Biochemist: The target is a RING-type E3 ubiquitin transferase from core chlorophytes: MAELLGTDTDEDDFCPTCLEAYTDDNPKIFTRCGHSFHMQCIYAWLERKNTCPLCERPMDLQDDIML

The starting nanobody, numbered sequentially along its chain, is: QVQLVETGGGLVQPGGSLKLSCAASGSISSLYVVGWYRQAPGKQRELVATMYRSRTDYSEDSVKGRFTISRDNAKNTVYLQMNSLKPEDTAVYYCNARIVGYYELNYWGQGTQVTVSS

All structures and binding outcomes here are computational predictions, and none has been measured.

Does replacing the nanobody's Y with D at position 103 improve the fit to the target?

Structural biologist: No, predicted binding worsens. Y103, in CDR3, has no stable target contact to lose, and the variant cannot be placed reliably, so the contacts offer no explanation. The starting design remains the baseline.

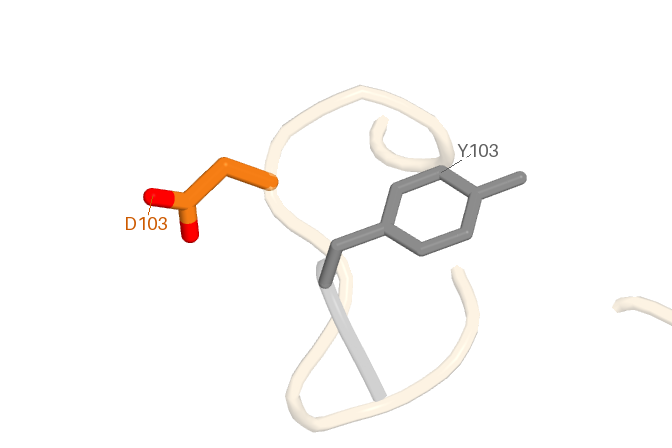
Y to D at position 103 on the baseline pose, with old side chains gray, new ones orange and target residues blue, though none is near enough to appear here. In every panel, a dashed line is a polar contact in that particular model; only those that persist from model to model count as bonds in the text.

Biochemist: Suppose the baseline acquires Y to A at position 52, R to H at 53 and G to R at 101. Which way does binding move?

Structural biologist: Downward, the predictions say. In CDR2, Y52 rests against target P16 and L54, and R53 forms a salt bridge with target D12. In CDR3, G101 grazes target T17 and W45. No dependable pose emerges. Lost packing, lost charge or added bulk could each be responsible.

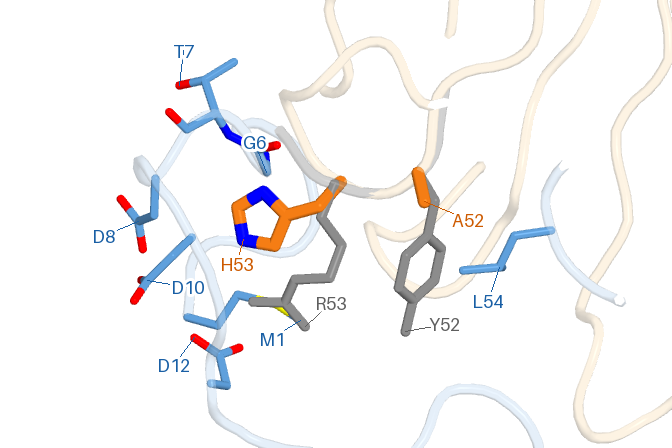
The replacements at 52 and 53 on the baseline pose, with target residues including D10, D12 and L54.

Biochemist: What is your verdict on S to N at position 29, R to H at 53 and R to Y at 98?

Structural biologist: Unfavourable; computed binding goes down, and the pose is uncertain. S29 in CDR1 has no lasting contact, but R53 pairs with target D12, and R98 in CDR3 hydrogen-bonds to the backbone of target P53 and L54. Removing both arginines plausibly weakens the hold on this acidic target.

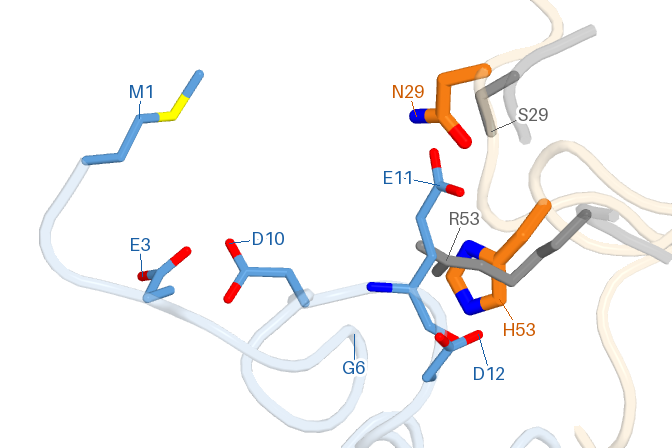
The replacements at 29 and 53, with target residues including D10, E11 and D12.

Biochemist: Characterise the outcome of R to S at position 55.

Structural biologist: Essentially unchanged predicted binding, so the baseline stays. R55 in CDR2 hydrogen-bonds to the target's G34 backbone and lies against its H35, which serine only brushes. R53 loses its salt bridge to target D12 while R98 gains one to target E56, perhaps evening things out.

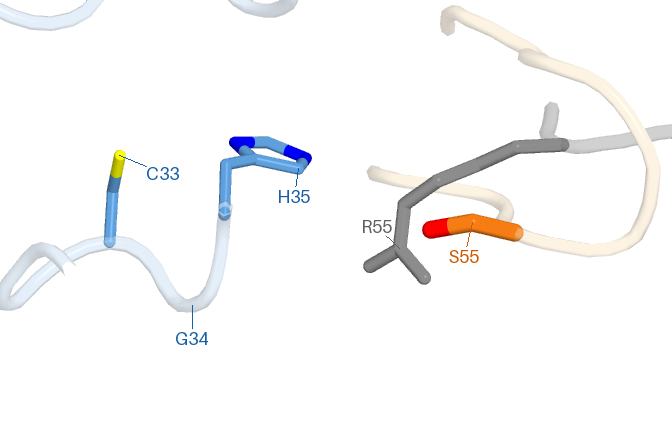
R to S at position 55, with target C33, G34 and H35.

Biochemist: Claim: V to P at position 100 makes a better binder than the baseline. Agree or disagree?

Structural biologist: Agree, it is predicted to bind better and becomes the baseline. V100 in CDR3 sits against target T17, W45 and P53, and proline keeps the latter two. The pose shifts: R53 leaves target D12, T50 hydrogen-bonds to the target's L54 backbone, and R98 pairs with target E56. Proline may stiffen the loop while still suiting this nonpolar patch.

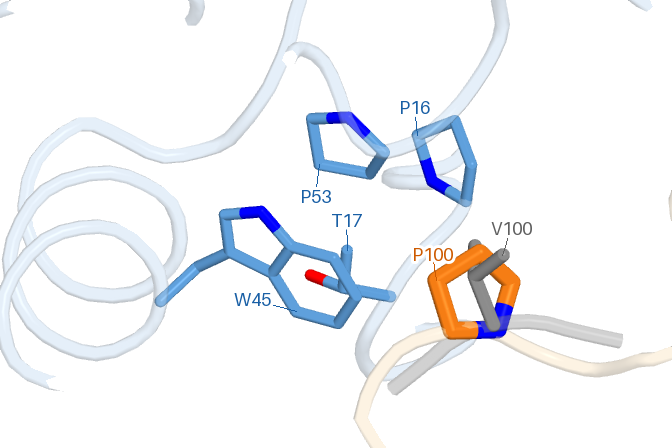
V to P at position 100, with target P16, T17, W45 and P53.

Biochemist: Up, down or flat for T to G at position 50, R to L at 55 and R to E at 98?

Structural biologist: Sharply down in the prediction, with no credible pose. T50 in CDR2 supplies that backbone hydrogen bond, and R55 pairs with target D12 in this baseline. I suspect position 98 most, since glutamate cannot donate arginine's hydrogen bonds and should repel target E56, but it is not tested alone.

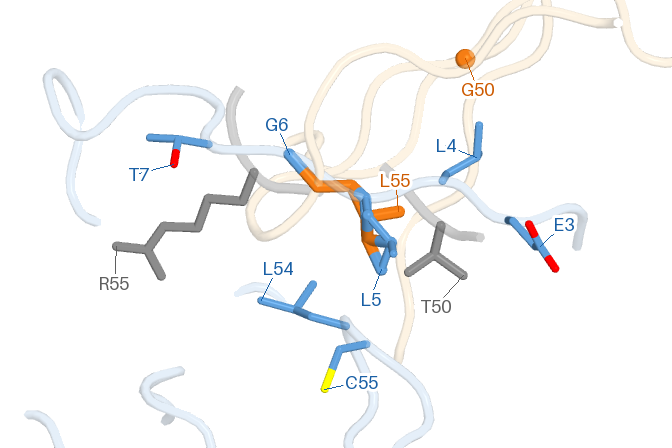
The replacements at 50 and 55, with target residues including L54 and C55.

Biochemist: Do R to N at position 55, P to D at 100 and Y to I at 102 improve complementarity?

Structural biologist: No, modelled binding becomes much worse, and the placement is unresolved. R55 gives up the charge that pairs with target D12, while Y102 in CDR3 only skims target T17 and C18. Aspartate at 100 would put a charge against target W45 and P53, which is probably costly.

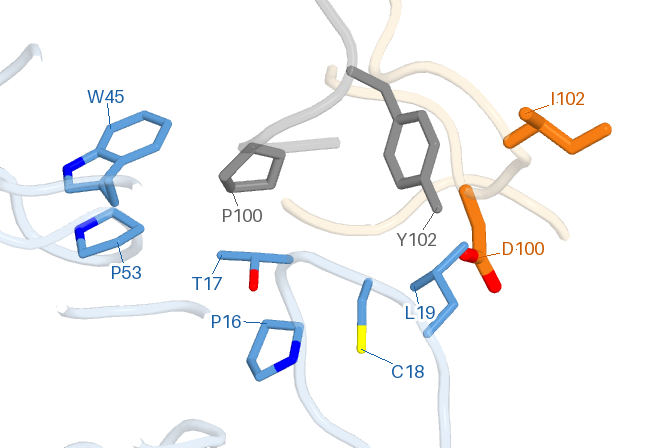
The replacements at 100 and 102 on the baseline pose, with target residues including T17, W45 and P53.

Biochemist: If the baseline takes only Y to I at position 102, where does binding go?

Structural biologist: Probably nowhere; the prediction is flat and the baseline stands. Isoleucine just grazes target T17, much as tyrosine does. R55 settles against target H35 and G101 gains a backbone hydrogen bond with target T17, without net benefit. The previous loss therefore seems to need the replacement at 55 or 100.

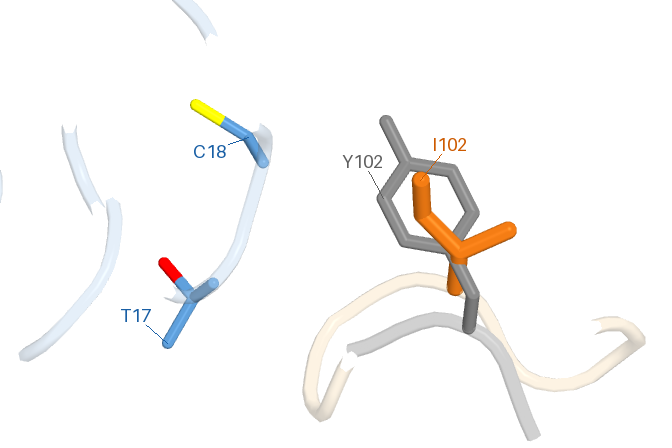
Y to I at position 102, with target T17 and C18.

Biochemist: Your verdict on L to N at position 31, I to N at 99 and G to A at 101?

Structural biologist: Favourable; predicted binding goes up, and all three carry forward. In CDR1, N31 keeps leucine's contact with target L19 and adds a hydrogen bond to the target's P16 backbone. A101 nestles against target T17 and L19, where glycine made only glancing contact, while N99 loses isoleucine's faint contacts with that loop.

The pose shifts, bringing Y102 onto target L19, R98 against target E56, and P100 from target P53 to P16, while T50 loses its hydrogen bond. A closer fit around the target's P16 to L19 loop may explain the gain, though no single replacement can be credited.

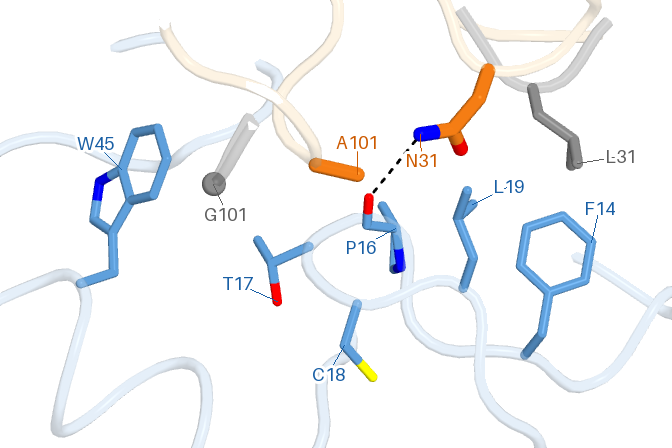
The replacements at 31 and 101, with target residues including P16, T17 and L19.

Biochemist: How would you characterise T to L at position 50, D to L at 57 and P to W at 100?

Structural biologist: Severely impaired predicted binding, without a trustworthy pose. T50 lightly touches target L54 and C55, and D57 in CDR2 hydrogen-bonds to target H35 and lies against C55. Leucine cannot make that bond, and tryptophan may be too large for proline's place against target P16 and W45.

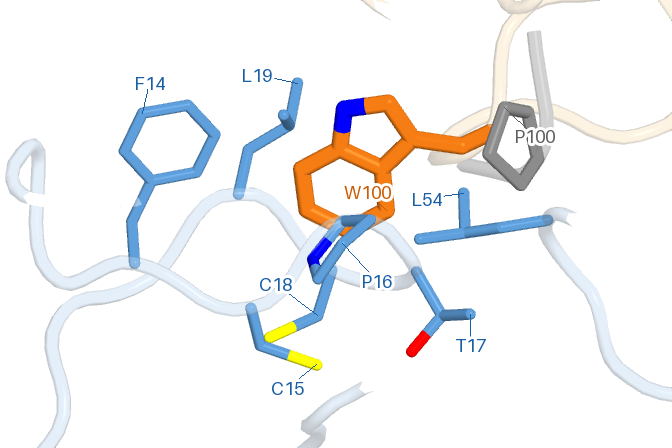
P to W at position 100 on the baseline pose, with target residues including P16, T17 and L19.

Biochemist: Claim: V to Y at position 33, R to V at 53 and R to A at 55 beat the baseline. Do you agree?

Structural biologist: I disagree; computed binding is far worse, and no pose is convincing. V33 in CDR1 fits against target L54, where tyrosine could be crowded. The design also removes the arginine at 53, which contacts target D10 and D12, and the one at 55, which hydrogen-bonds to the backbone of target C33 and G34.

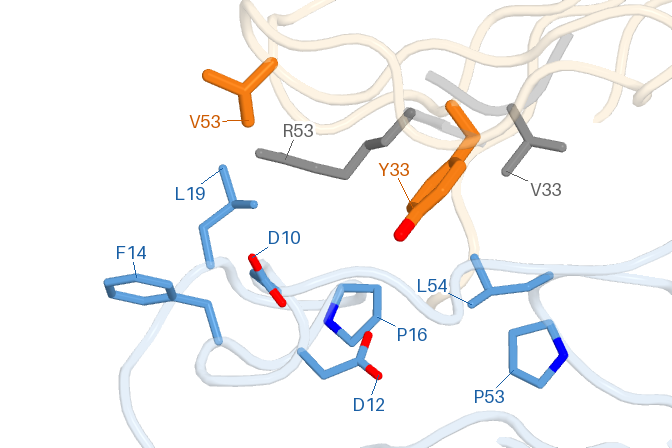
The replacements at 33 and 53, with target residues including D10, D12 and L54.

Biochemist: Up, down or flat for Y to D at position 103 on the current baseline?

Structural biologist: Up, by the prediction, and it becomes the baseline. Tyrosine still has no stable contact, whereas aspartate forms a salt bridge with R48 on the target's helix. The same replacement hurt the starting design, so the intervening changes have presumably positioned CDR3 to reach that charge.

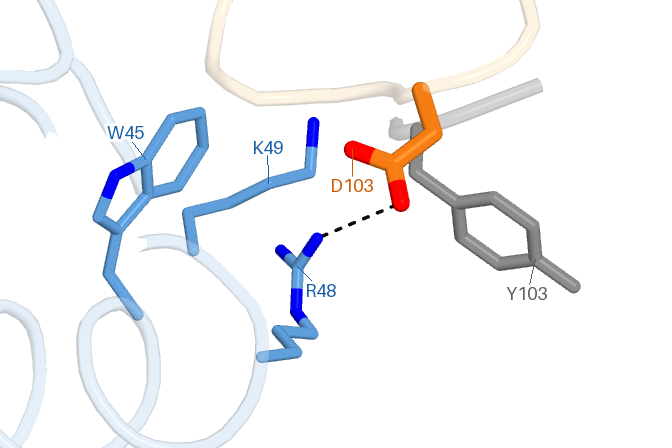
Y to D at position 103, with target W45, R48 and K49.

Biochemist: Does Y to F at position 52 improve the fit?

Structural biologist: No, predicted binding worsens greatly. Phenylalanine still meets target P16 and L54, but N31 and R55 lose their hydrogen bonds to the target backbone, and P100 slips from target P16 to T17. The hydroxyl may help organise the interface, although it shows no direct hydrogen bond to the target.

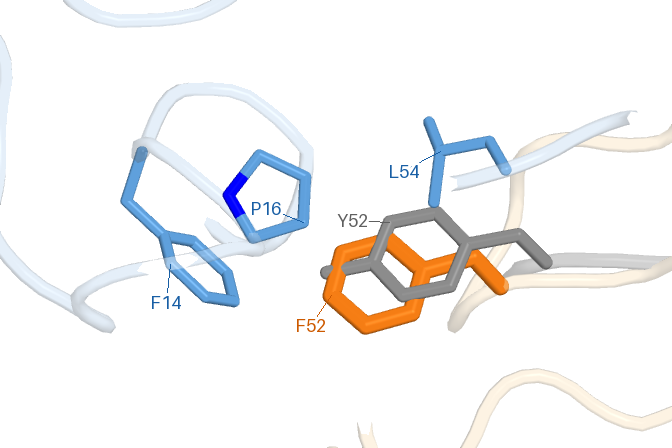
Y to F at position 52, with target F14, P16 and L54.

Biochemist: Imagine R to Y at position 53, S to P at 54 and Y to F at 102. Which way does binding move?

Structural biologist: Steeply downward in the model. R53 is by now only brushing target D12 and F14, and tyrosine rests on target D8 instead. Neither residue at 54 holds a contact, and F102 loosens tyrosine's packing against target L19. N31 and P100 both lose their hold on target P16, suggesting again that this region matters.

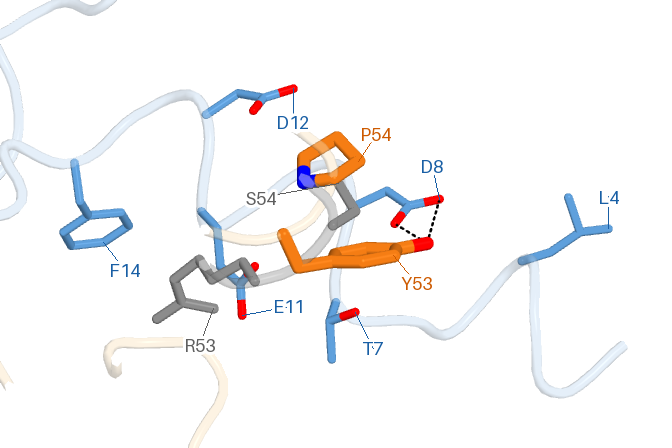
The replacements at 53 and 54, with target residues including D8, D12 and F14.

Biochemist: What verdict do you give N to H at position 31, V to I at 33 and S to N at 54?

Structural biologist: Strongly unfavourable; predicted binding drops, with no reliable pose. S54 has no steady partner, but N31 bonds to the target's P16 backbone and V33 meets target L54. Larger side chains may not fit those two sites.

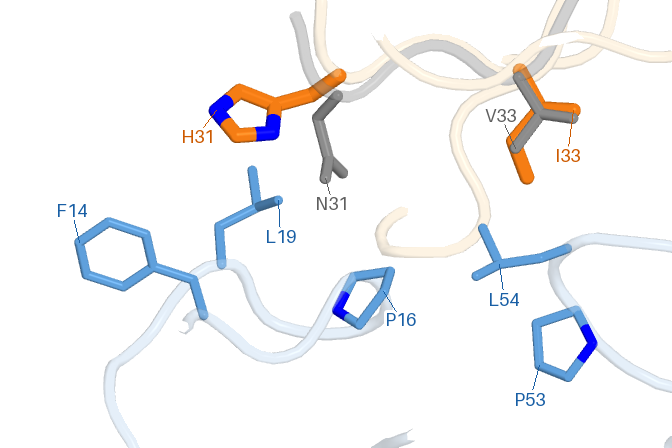
The replacements at 31 and 33, with target residues including P16, L19 and L54.

Biochemist: Characterise P to L at position 100, A to D at 101 and D to E at 103.

Structural biologist: Heavily impaired computed binding, and the pose is undetermined. Leucine removes proline's rigidity beside target P16 and W45, aspartate brings a charge to alanine's spot against target T17 and L19, and glutamate lengthens the side chain that pairs with target R48. Their effects cannot be separated.

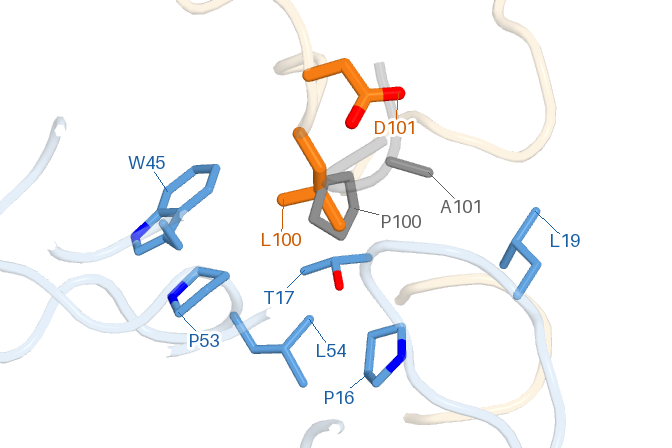
The replacements at 100 and 101, with target residues including T17, L19 and W45.

Biochemist: Claim: S to R at position 30, S to G at 54 and R to S at 55 give a better binder. Agree or disagree?

Structural biologist: Agree, predicted binding improves, and all three are kept. Where S30 in CDR1 has no stable contact, arginine lies against target F14 and D12 and forms a salt bridge with the latter. G54, like serine, stays unengaged. S55 gives up arginine's hold on target G34 and only brushes H35, while R53 gains a hydrogen bond to the target's D12 backbone. R30 is a plausible contributor, since serine at 55 alone was neutral earlier, but it is not isolated.

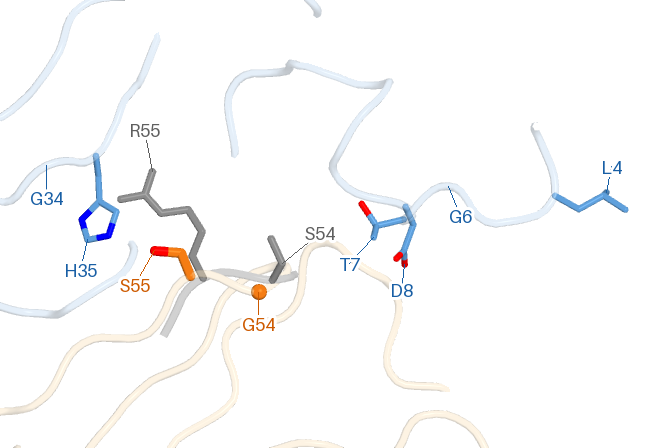
The replacements at 54 and 55, with target residues including D8, G34 and H35.

Biochemist: Which design is best overall?

Structural biologist: That last one, which has a confidently modelled interface and is predicted to bind far better than the start: QVQLVETGGGLVQPGGSLKLSCAASGSISRNYVVGWYRQAPGKQRELVATMYRGSTDYSEDSVKGRFTISRDNAKNTVYLQMNSLKPEDTAVYYCNARNPAYDELNYWGQGTQVTVSS

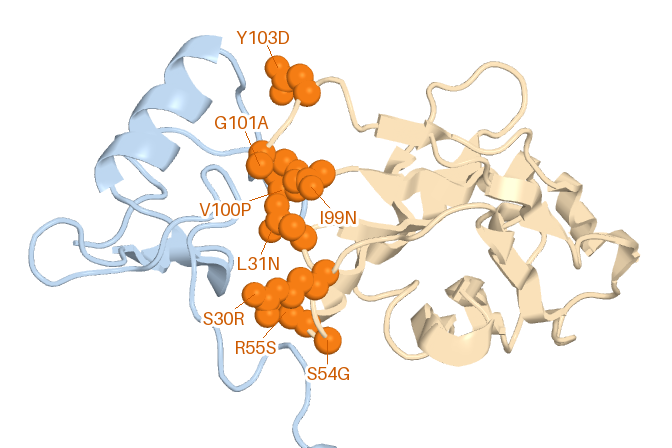
The final complex, with the target pale blue, the nanobody pale orange and side chains that differ from the start as orange spheres.

Biochemist: So what does this target want from a binder?

Structural biologist: The predictions favor compact side chains around its P16 to L19 loop and L54: the nanobody's N31 for a backbone hydrogen bond, V33 and A101 for packing, and a rigid P100. Position 52 wants tyrosine, hydroxyl included.

Around that centre they favor matched polar partners. R30 and R53 engage the target's acidic stretch near D12, and R98 reaches its E56 and the backbone of P53 and L54. D57 hydrogen-bonds to target H35, framework Y37 to target E56, and the Y58 backbone to target R57. D103 pairs with target R48, but helps only in the remodelled design.

Position 55 tolerates serine, and 102 accepted isoleucine in an earlier baseline. The predictions disfavor phenylalanine at 52 and, less certainly because these replacements come in groups, losing arginine at 53 or 98, enlarging 33, or putting bulky or acidic side chains at 100 and 101.